# Tuning a Helical Minibinder Against a Nucleoid-Associated Protein

The target was the nucleoid-associated protein ckrop_0143 from Corynebacterium kroppenstedtii, possibly one domain of it. The binder was a 94-residue minibinder. Nothing here was measured in a laboratory: the structures and the effect of every swap were computed, so real binding remains unknown.

Target sequence: MAEPDFNEIMAQAQQMQEELQRVQGEIAQSEISGSAGNGLVKVTMKGTGEVTNVTIDKSVVDPDDVDTLQDLVLGALQDANTALQSYAQEKMGPFSQALG

Starting design: SFDLFDADLFDEDEFEDFVDYIFAEFKRLGVNPAFLRYLREYAKLYKRLLRRLRDAYKRADPRQRRRIRRLAKQLREQFQQQAIEQLARFRRRR

The predicted pose of the binder on its target:
């Protein structure tokens, strides 16, 4: 027989489904961090993208310069979104190649 | 009658319609675009998995077809159940 055995195809499909489900659950349960200003603002989100924490260094809290704080918060959120994308791609990349 | 060994288990249009419905609901609920992006990749990988079973089904004898049908039904139901549970979680968060 030149092609994979039928039992191997069935087992591979079930194993791959179980691994995909496990990886999706792992990503959704993960905690992802992003920052801006070399740590002056940090955000934490779940793998679902829900923001669960924000920390802001007092040095950037200035009523006369709200623009800088706004830029840092936006930057930290963008960094967290990029980190989520990179993490998910690393976890799912092998399946994309294997399923071709 | 309601046998799932027919085209319904391997109907790509029906699968894509379900995915489109779920993703439209996620978007309406304001789900993070980065999360949506990887969920789309997850759905595409699931579709490819079902395609491999469909291709095997086409070449299979009757006994093998019954086993493929059972597995394809399980995979589809697990995917659909997981998607619905995920949607319910976001609805509880507003």
């Amino acid at each position: 027989m030149a092609e994979p055995d039928f039992n191997e195809i069935m087992a591979q499909a079930q194993q791959m489904q179980e691994e995909l489900q496990r990886v999706q659950g792992e990503i959704a349960q993960s905690e992802i961090s992003g920052s801006a200003g070399n740590g002056l603002v940090k955000v934490t989100m779940k793998g679902t993208g829900e923001v669960t924490n924000v920390t802001i260094d007092k040095s950037v809290v200035d009523p006369d310069d709200v623009d800088t704080l706004q830029d840092l918060v936006l930057g930290a959120l963008q960094d967290a979104n990029t980190a989520l994308q990179s993490y998910a791609q690393e976890k799912m990349g092998p399946f994309s190649q294997a399923l071709g | 009658s309601f046998d799932l060994f027919d085209a319904d288990l391997f109907d790509e249009d029906e699968f894509e319609d379900f995915v489109d419905y779920i993703f439209a609901e996620f978007k309406r609920l304001g789900v993070n675009p980065a999360f949506l992006r990887y969920l789309r990749e997850y759905a595409k990988l699931y579709k490819r998995l079902l395609r491999r079973l469909r291709d095997a089904y086409k070449r299979a004898d009757p006994r093998q077809r019954r086993r493929i049908r059972r597995l394809a039904k399980q995979l589809r139901e697990q995917f659909q159940q997981q998607a619905i549970e995920q949607l319910a979680r976001f609805r509880r968060r507003r």

In the starting model, the binder laid its helices 3 and 4 against helical stretches of the target. Along helix 3, Y38, Y42, L45 and L49 met a largely greasy surface that included the target's L20, M92, F95 and L99. Nearer the start of that helix, F35 covered the target's G47 and T48. Helix 4 ran past the target's F6, M10 and Q17, and near the binder's end R93 paired with the target's E50. Each variant below was compared with the parent sequence, meaning the best design so far.

## 1. F35→D

F35 sat near the start of helix 3, its aromatic ring resting on the target's G47 and T48. The swap put a short, negatively charged side chain there. The variant ranked lower than the parent sequence as a predicted binder, so F35 stayed. D35 could not be placed reliably in the model. A likely reason is that aspartate is too small and too polar to replace the ring's packing.

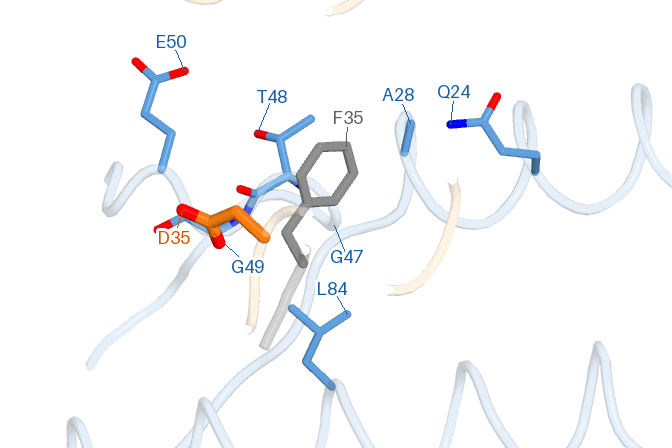
F35→D on helix 3, with the old side chain in gray, the new one in orange and the target's Q24, A28, G47, T48, G49, E50 and L84 in blue. These views use one predicted model apiece and draw its polar contacts as dashes; the description keeps to bonds found in a majority of the models.

## 2. R37→M

R37, also on helix 3, made only marginal contact with the target's Q85. Methionine is similarly long but carries no charge. This was a poorer predicted binder than the parent sequence, which was kept. M37 had no dependable position in the model. Losing a polar, charged group beside a polar glutamine may have mattered, but so slight a starting contact explains little.

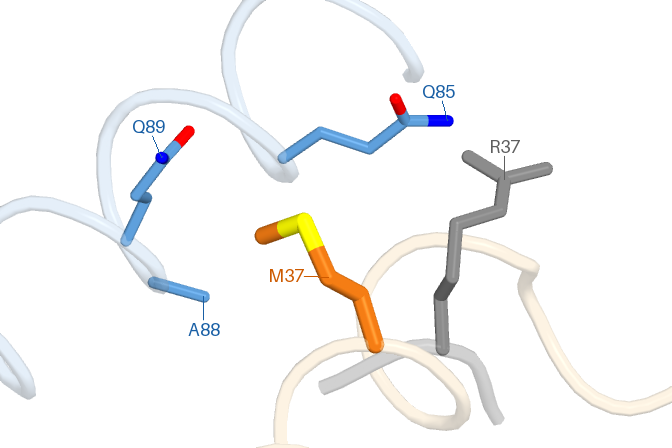
R37→M on helix 3, shown with the target's Q85, A88 and Q89.

## 3. L45→P and L71→F

Two swaps came together. L45, in the middle of helix 3, packed against the target's L20, F95, S96 and L99. L71, on helix 4, packed against the target's M10 and Q14. The pair was predicted to destabilize the complex relative to the parent sequence, and neither was carried forward.

P45 kept L20, F95 and L99 but lost S96, while F71 reached further, adding A13 and Q17. R52, further along helix 3, lost its contacts with the target's A98 and L99. Since proline fits poorly inside a helix, L45→P may have been the damaging half, though the swaps were not tested apart.

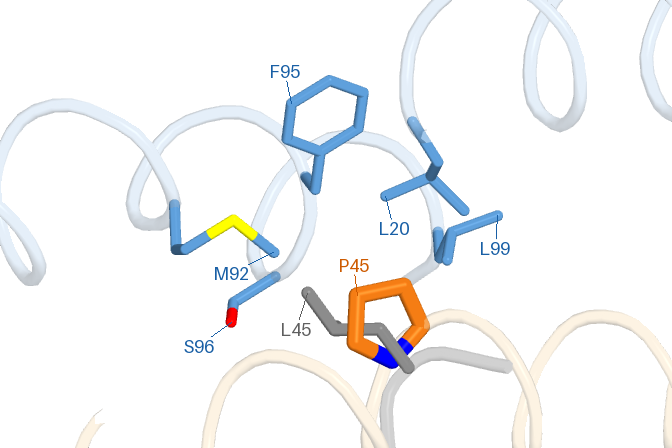
L45→P on helix 3, shown with the target's L20, M92, F95, S96 and L99.

## 4. R48→H and Q64→L

R48, on helix 3, used its side chain to hydrogen-bond the backbone of the target's S96, and it also packed on L99. Q64, on helix 4, lay against the target's F6. With both replaced, predicted affinity was lower than for the parent sequence, which stood unchanged.

Neither H48 nor L64 settled into a trustworthy position. Histidine is shorter than arginine and often uncharged, so it may have been unable to replace R48's contacts. The share owed to Q64→L is unknown.

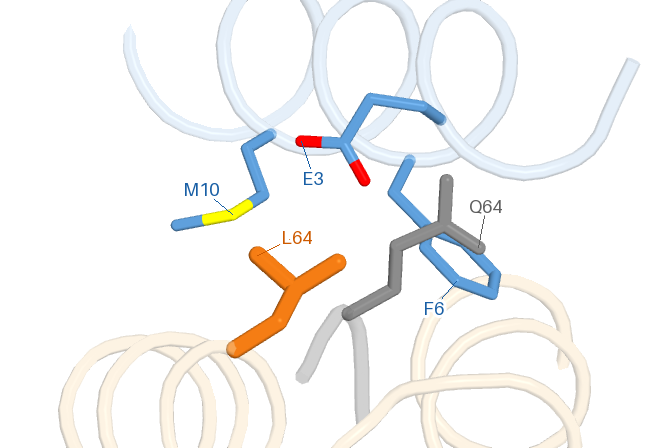
Q64→L on helix 4, shown with the target's E3, F6 and M10.

## 5. A34→P and Q82→E

A34, near the start of helix 3, packed on the target's N81, L84 and Q85, and its backbone hydrogen-bonded Q85. Q82, on helix 4, hydrogen-bonded the target's Q24. The double variant ranked lower in the predictions, and the parent sequence kept both original residues.

P34 touched only L84, and E82 packed on Q24 without the hydrogen bond. Nearby, N32 lost its contacts with the target's G49 and N81. Proline's rigid ring may have disturbed this stretch, but the result cannot be assigned to either swap alone.

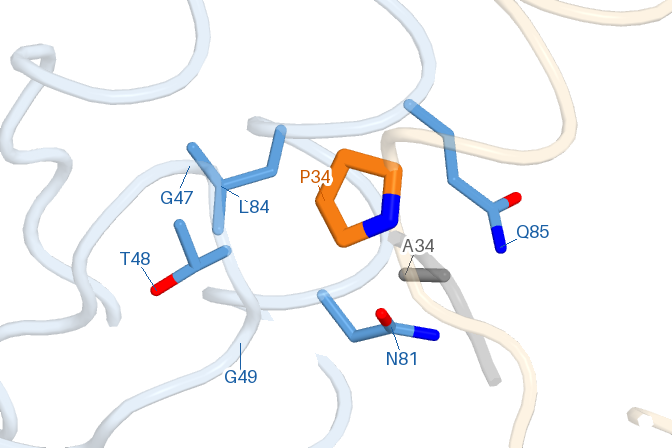
A34→P on helix 3, shown with the target's G47, T48, G49, N81, L84 and Q85.

## 6. A34→I

The same alanine, still packed on the target's N81, L84 and Q85 and still hydrogen-bonded to Q85 through its backbone, was exchanged for a larger greasy residue. Predicted affinity was about the same, and A34 was retained. I34 kept all the packing but not the backbone hydrogen bond. The extra bulk was evidently tolerated in the model, and losing that hydrogen bond did not by itself lower the ranking.

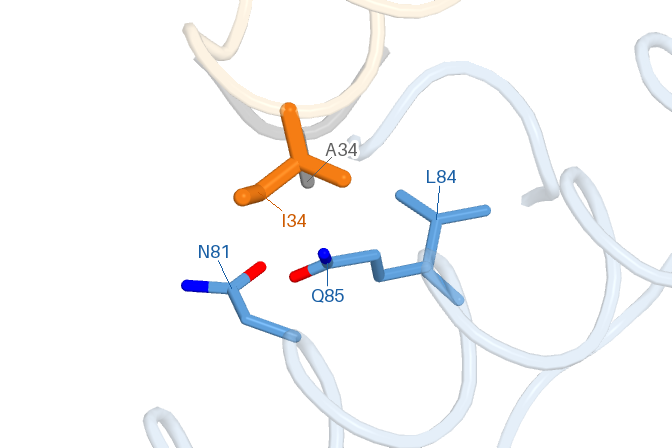
A34→I on helix 3, shown with the target's N81, L84 and Q85.

## 7. I68→G

I68, on helix 4, packed against the target's F6 and M10. Glycine removed its side chain entirely. The variant came out level with the parent sequence in predicted binding, and I68 remained. G68 only grazed F6 and M10, and R67 lost its packing on F6, while A56 on helix 3 gained a contact with F6. That gain may have offset part of the loss, but the contacts do not really explain the even result.

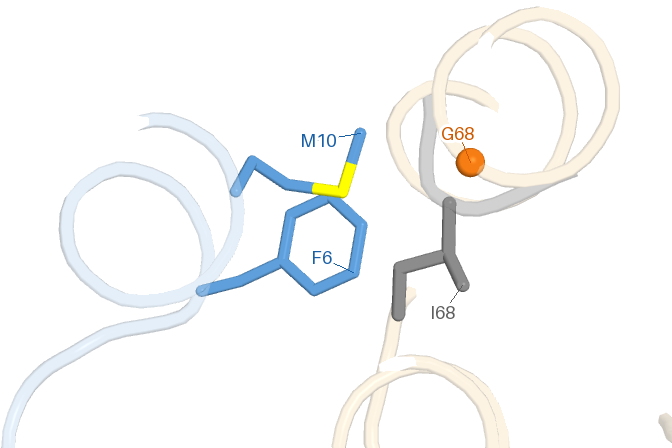
I68→G on helix 4, shown with the target's F6 and M10.

## 8. Q86→H

Q86, far along helix 4, lay near the target's Q24 and A28 with little real contact. Histidine is also polar, but it brings an aromatic ring. This variant was a better predicted binder and became the parent sequence, now carrying H86. The new side chain hydrogen-bonded the target's Q24, and neighboring Q82 packed on the same glutamine. That added polar contact probably helped, even though A34, L45 and Q78 each lost a contact elsewhere.

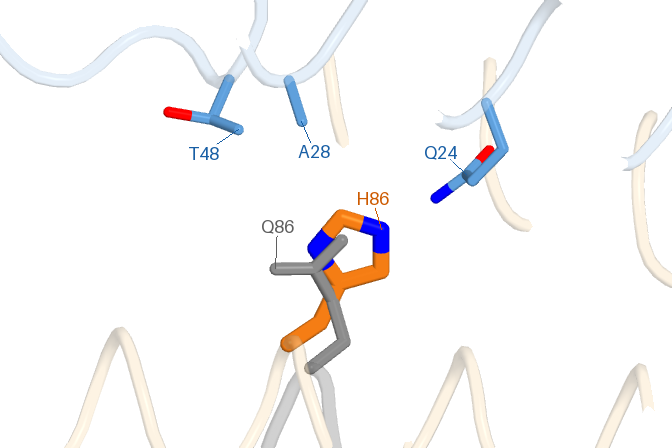
Q86→H on helix 4, shown with the target's Q24, A28 and T48.

## 9. Y21→W and Y38→F

Y21, on helix 2, had no steady contact with the target. Y38, on helix 3, packed on the target's Q24, I27, A88 and M92 and also hydrogen-bonded Q24. The two swaps together left predicted affinity essentially unchanged, and the parent sequence kept both tyrosines.

W21 still made no steady contact. F38 held all of Y38's packing and lost only the hydrogen bond, as expected when a tyrosine gives up its hydroxyl. The ring probably did most of the work here.

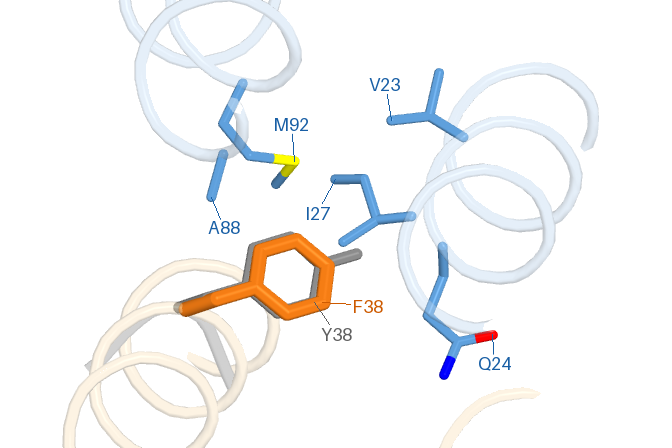
Y38→F on helix 3, shown with the target's V23, Q24, I27, A88 and M92.

## 10. R59→H and R93→H

R59, on helix 3, brushed the target's P4 and I9. R93, near the end of helix 4, packed on the target's E50 and formed a salt bridge with it. Exchanging both arginines for histidine gave a variant that ranked about equal in the predictions, so the arginines stayed. H59 lost its faint contact, while H93 hydrogen-bonded E50. That remaining polar link may have made up for the lost salt bridge.

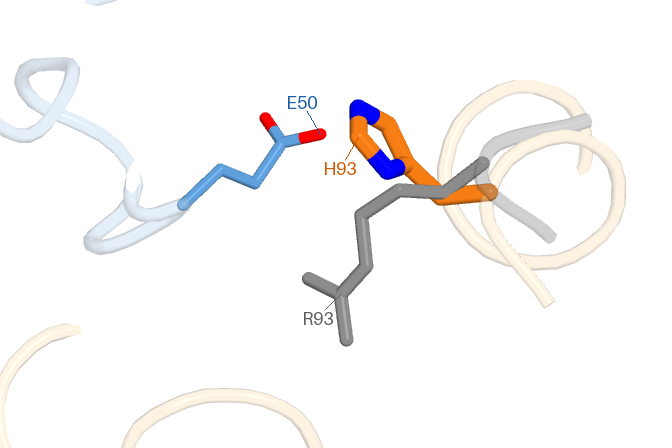
R93→H on helix 4, shown with the target's E50.

## 11. F35→L and R52→D

In the parent sequence at this point, F35 packed on the target's T48, and R52, on helix 3, hydrogen-bonded the target's Q12. The swaps replaced an aromatic ring with a smaller greasy side chain and a positive charge with a negative one. The pair was predicted to destabilize the complex strongly, and the parent sequence was unchanged.

L35 still packed on T48, but D52 barely reached L99 and no longer bonded Q12. Aspartate's shorter side chain may account for that loss. How much each swap contributed is unresolved.

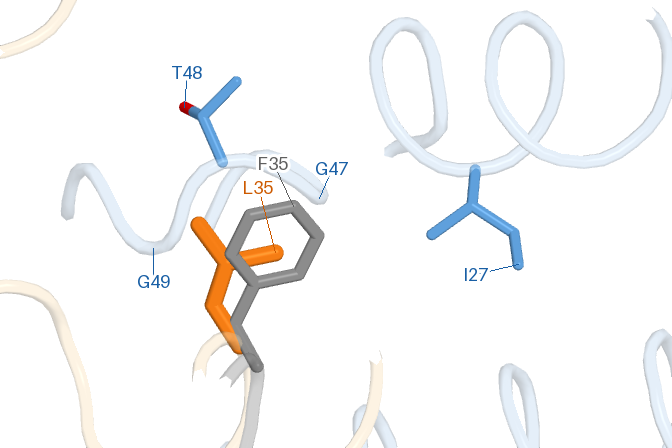
F35→L on helix 3, shown with the target's I27, G47, T48 and G49.

## 12. L49→H and Q82→L

L49, on helix 3, packed into a greasy patch formed by the target's A13, M16 and L99. Q82, on helix 4, packed on the target's Q24. With histidine at 49 and leucine at 82, the variant was a far poorer predicted binder, and neither swap was adopted. Neither new side chain had a dependable position. A polar ring is a poor match for the greasy patch around L49, which may explain much of the drop, though Q82→L could also have contributed.

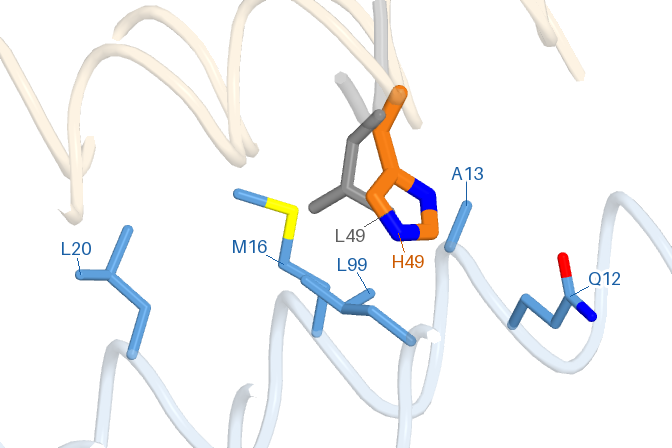
L49→H on helix 3, shown with the target's Q12, A13, M16, L20 and L99.

## 13. R52→F and L75→I

R52 hydrogen-bonded the target's Q12 from helix 3, and L75 packed on the target's Q17 from helix 4. One swap turned a charged side chain into an aromatic one; the other exchanged two greasy residues of equal size. Predicted affinity was higher, and the parent sequence now carried F52 and I75 alongside H86.

F52 packed on the target's I9, A13 and L99, while I75 kept its contact with Q17. The new greasy packing at 52 is the likelier source of the gain, but the two were never separated.

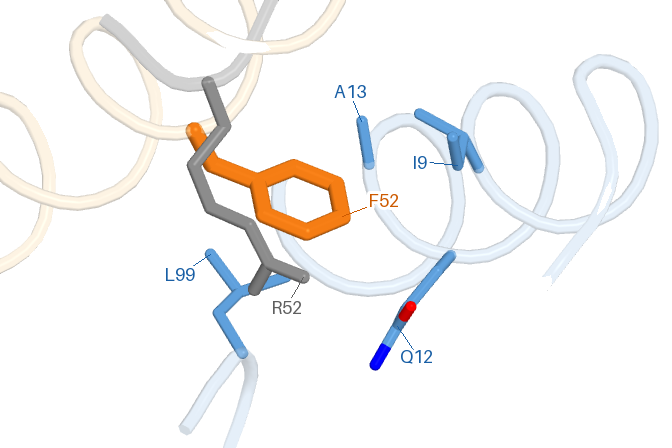
R52→F on helix 3, shown with the target's I9, Q12, A13 and L99.

## 14. Y38→F and Q82→E

Y38 still packed on the target's Q24, I27, A88 and M92 and hydrogen-bonded Q24. Q82 packed on Q24 from helix 4. Together, the swaps removed a hydroxyl and introduced a negative charge. The variant ranked higher as a predicted binder, so F38 and E82 joined the parent sequence.

F38 again kept the full packing without the hydrogen bond, and E82 hydrogen-bonded the target's Q21. That new polar contact may have helped. However, Y42 and Q78 lost contacts, and neither swap can claim the gain alone.

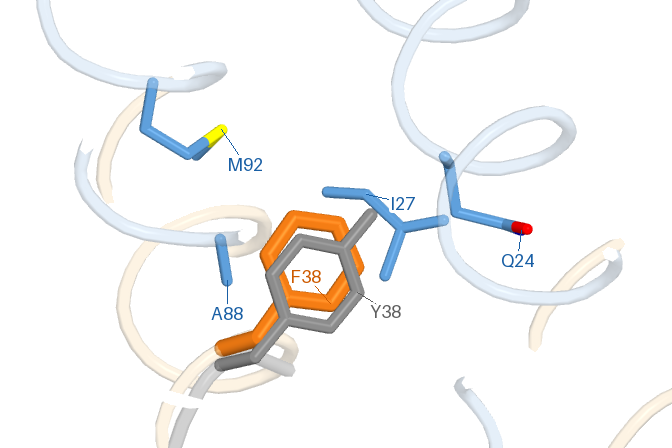
Y38→F on helix 3, shown with the target's Q24, I27, A88 and M92.

## 15. R67→Q

R67, on helix 4, packed against the target's F6. Glutamine is shorter and uncharged but still polar. The computed ranking hardly moved, and R67 was kept. Q67 packed on F6 just as the arginine had, which suggests that the positive charge mattered little at this spot.

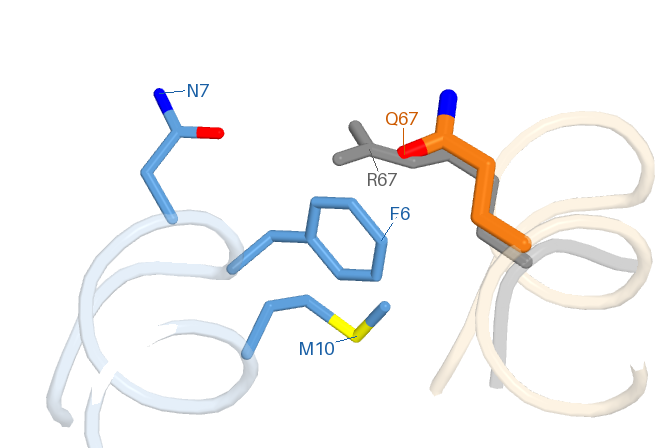
R67→Q on helix 4, shown with the target's F6, N7 and M10.

## 16. F35→L and L45→F

F35 packed on the target's G47 and T48, and L45 on the target's M16, L20, M92 and F95. The pair of swaps moved the aromatic ring from one helix 3 position to the other. The variant was predicted to bind far more weakly than the parent sequence, which kept F35 and L45.

L35 held T48 but lost G47, whereas F45 kept all of L45's partners. Leucine's smaller, non-aromatic side chain may have covered the loop less well. The contacts listed do not account for so large a drop.

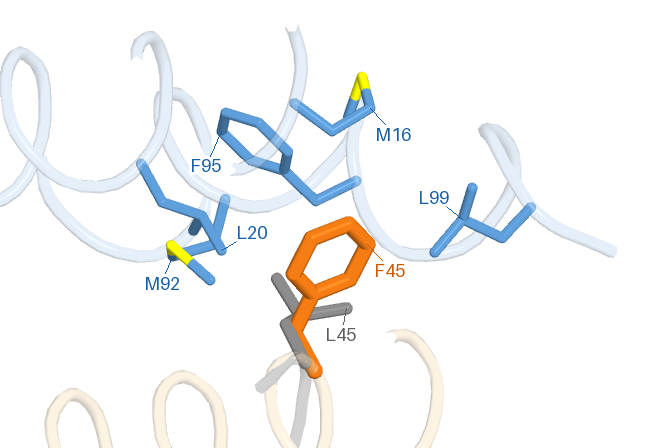
L45→F on helix 3, shown with the target's M16, L20, M92, F95 and L99.

## 17. H86→L and F90→H

H86 hydrogen-bonded the target's Q24, and F90, one turn further along helix 4, packed on the target's T48. The swaps made position 86 greasy and position 90 polar. This was a poorer predicted binder, and the parent sequence stayed as it was. L86 barely met Q24, and H90 had no steady contact with the target. Leucine cannot hydrogen-bond through its side chain, which fits the loss at 86, but the two effects remain entangled.

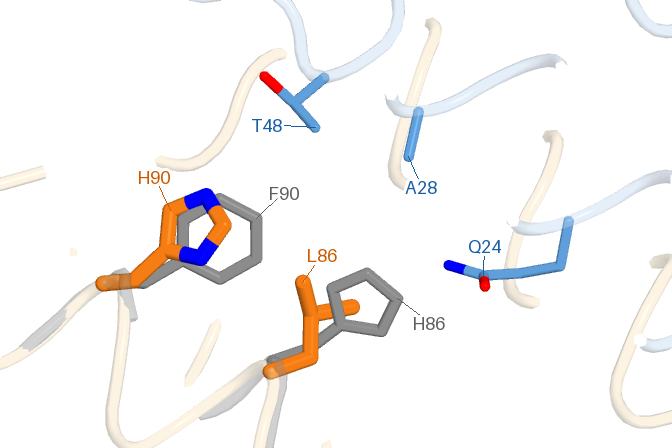
H86→L and F90→H on helix 4, shown with the target's Q24, A28 and T48.

## The best design and what this target wants

The overall best was the parent sequence carrying F38, F52, I75, E82 and H86. It ranked far above the starting design in the predictions.

Final design: SFDLFDADLFDEDEFEDFVDYIFAEFKRLGVNPAFLRFLREYAKLYKRLLRFLRDAYKRADPRQRRRIRRLAKQIREQFQQEAIEHLARFRRRR

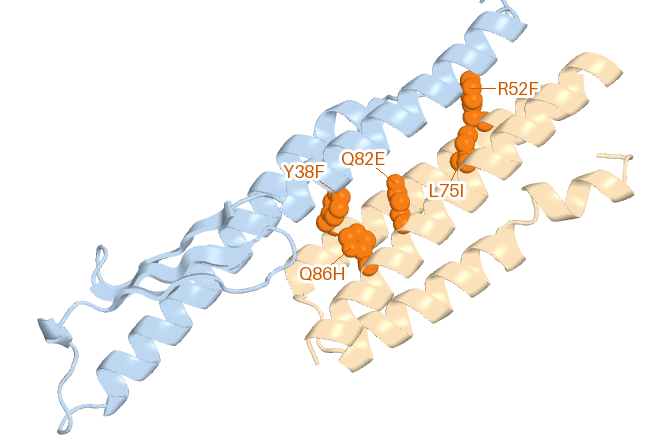
The whole final complex, with the target in pale blue, the binder in pale orange and the side chains that differ from the starting design as orange spheres.

The predictions favored a greasy helix 3. Positions 38, 45, 49 and 52 carried much of the interface, facing target residues such as A13, M16, L20, M92 and L99. Position 38 wanted an aromatic ring, and the tyrosine hydroxyl seemed dispensable. Position 45 suited leucine; proline and phenylalanine there both appeared in lower-ranked pairs. Position 49 also suited leucine, with histidine best avoided. At 52, phenylalanine looked better than arginine, and aspartate looked poor, though each was tested with a partner swap.

Beside the target's G47 and T48, phenylalanine at 35 was the safest choice. Aspartate ranked lower on its own, and leucine appeared only in pairs that ranked far lower.

On helix 4, the predictions favored polar side chains facing the target's Q21 and Q24. Histidine at 86 has the clearest support, because it was tested alone. Glutamate at 82 was part of one higher-ranked pair and one lower-ranked pair, so its own value is uncertain. Keeping phenylalanine at 90 is reasonable but was not tested separately.

Other positions were more forgiving. Position 34 accepted isoleucine, while proline there is best avoided. Position 67 accepted glutamine, and even glycine at 68 made little difference. At 93, histidine did about as well as arginine beside the target's E50, at least when paired with R59→H. Keeping arginine at 37 and 48 was also favored, though the reasons are less clear at 37 and the evidence at 48 comes from a pair.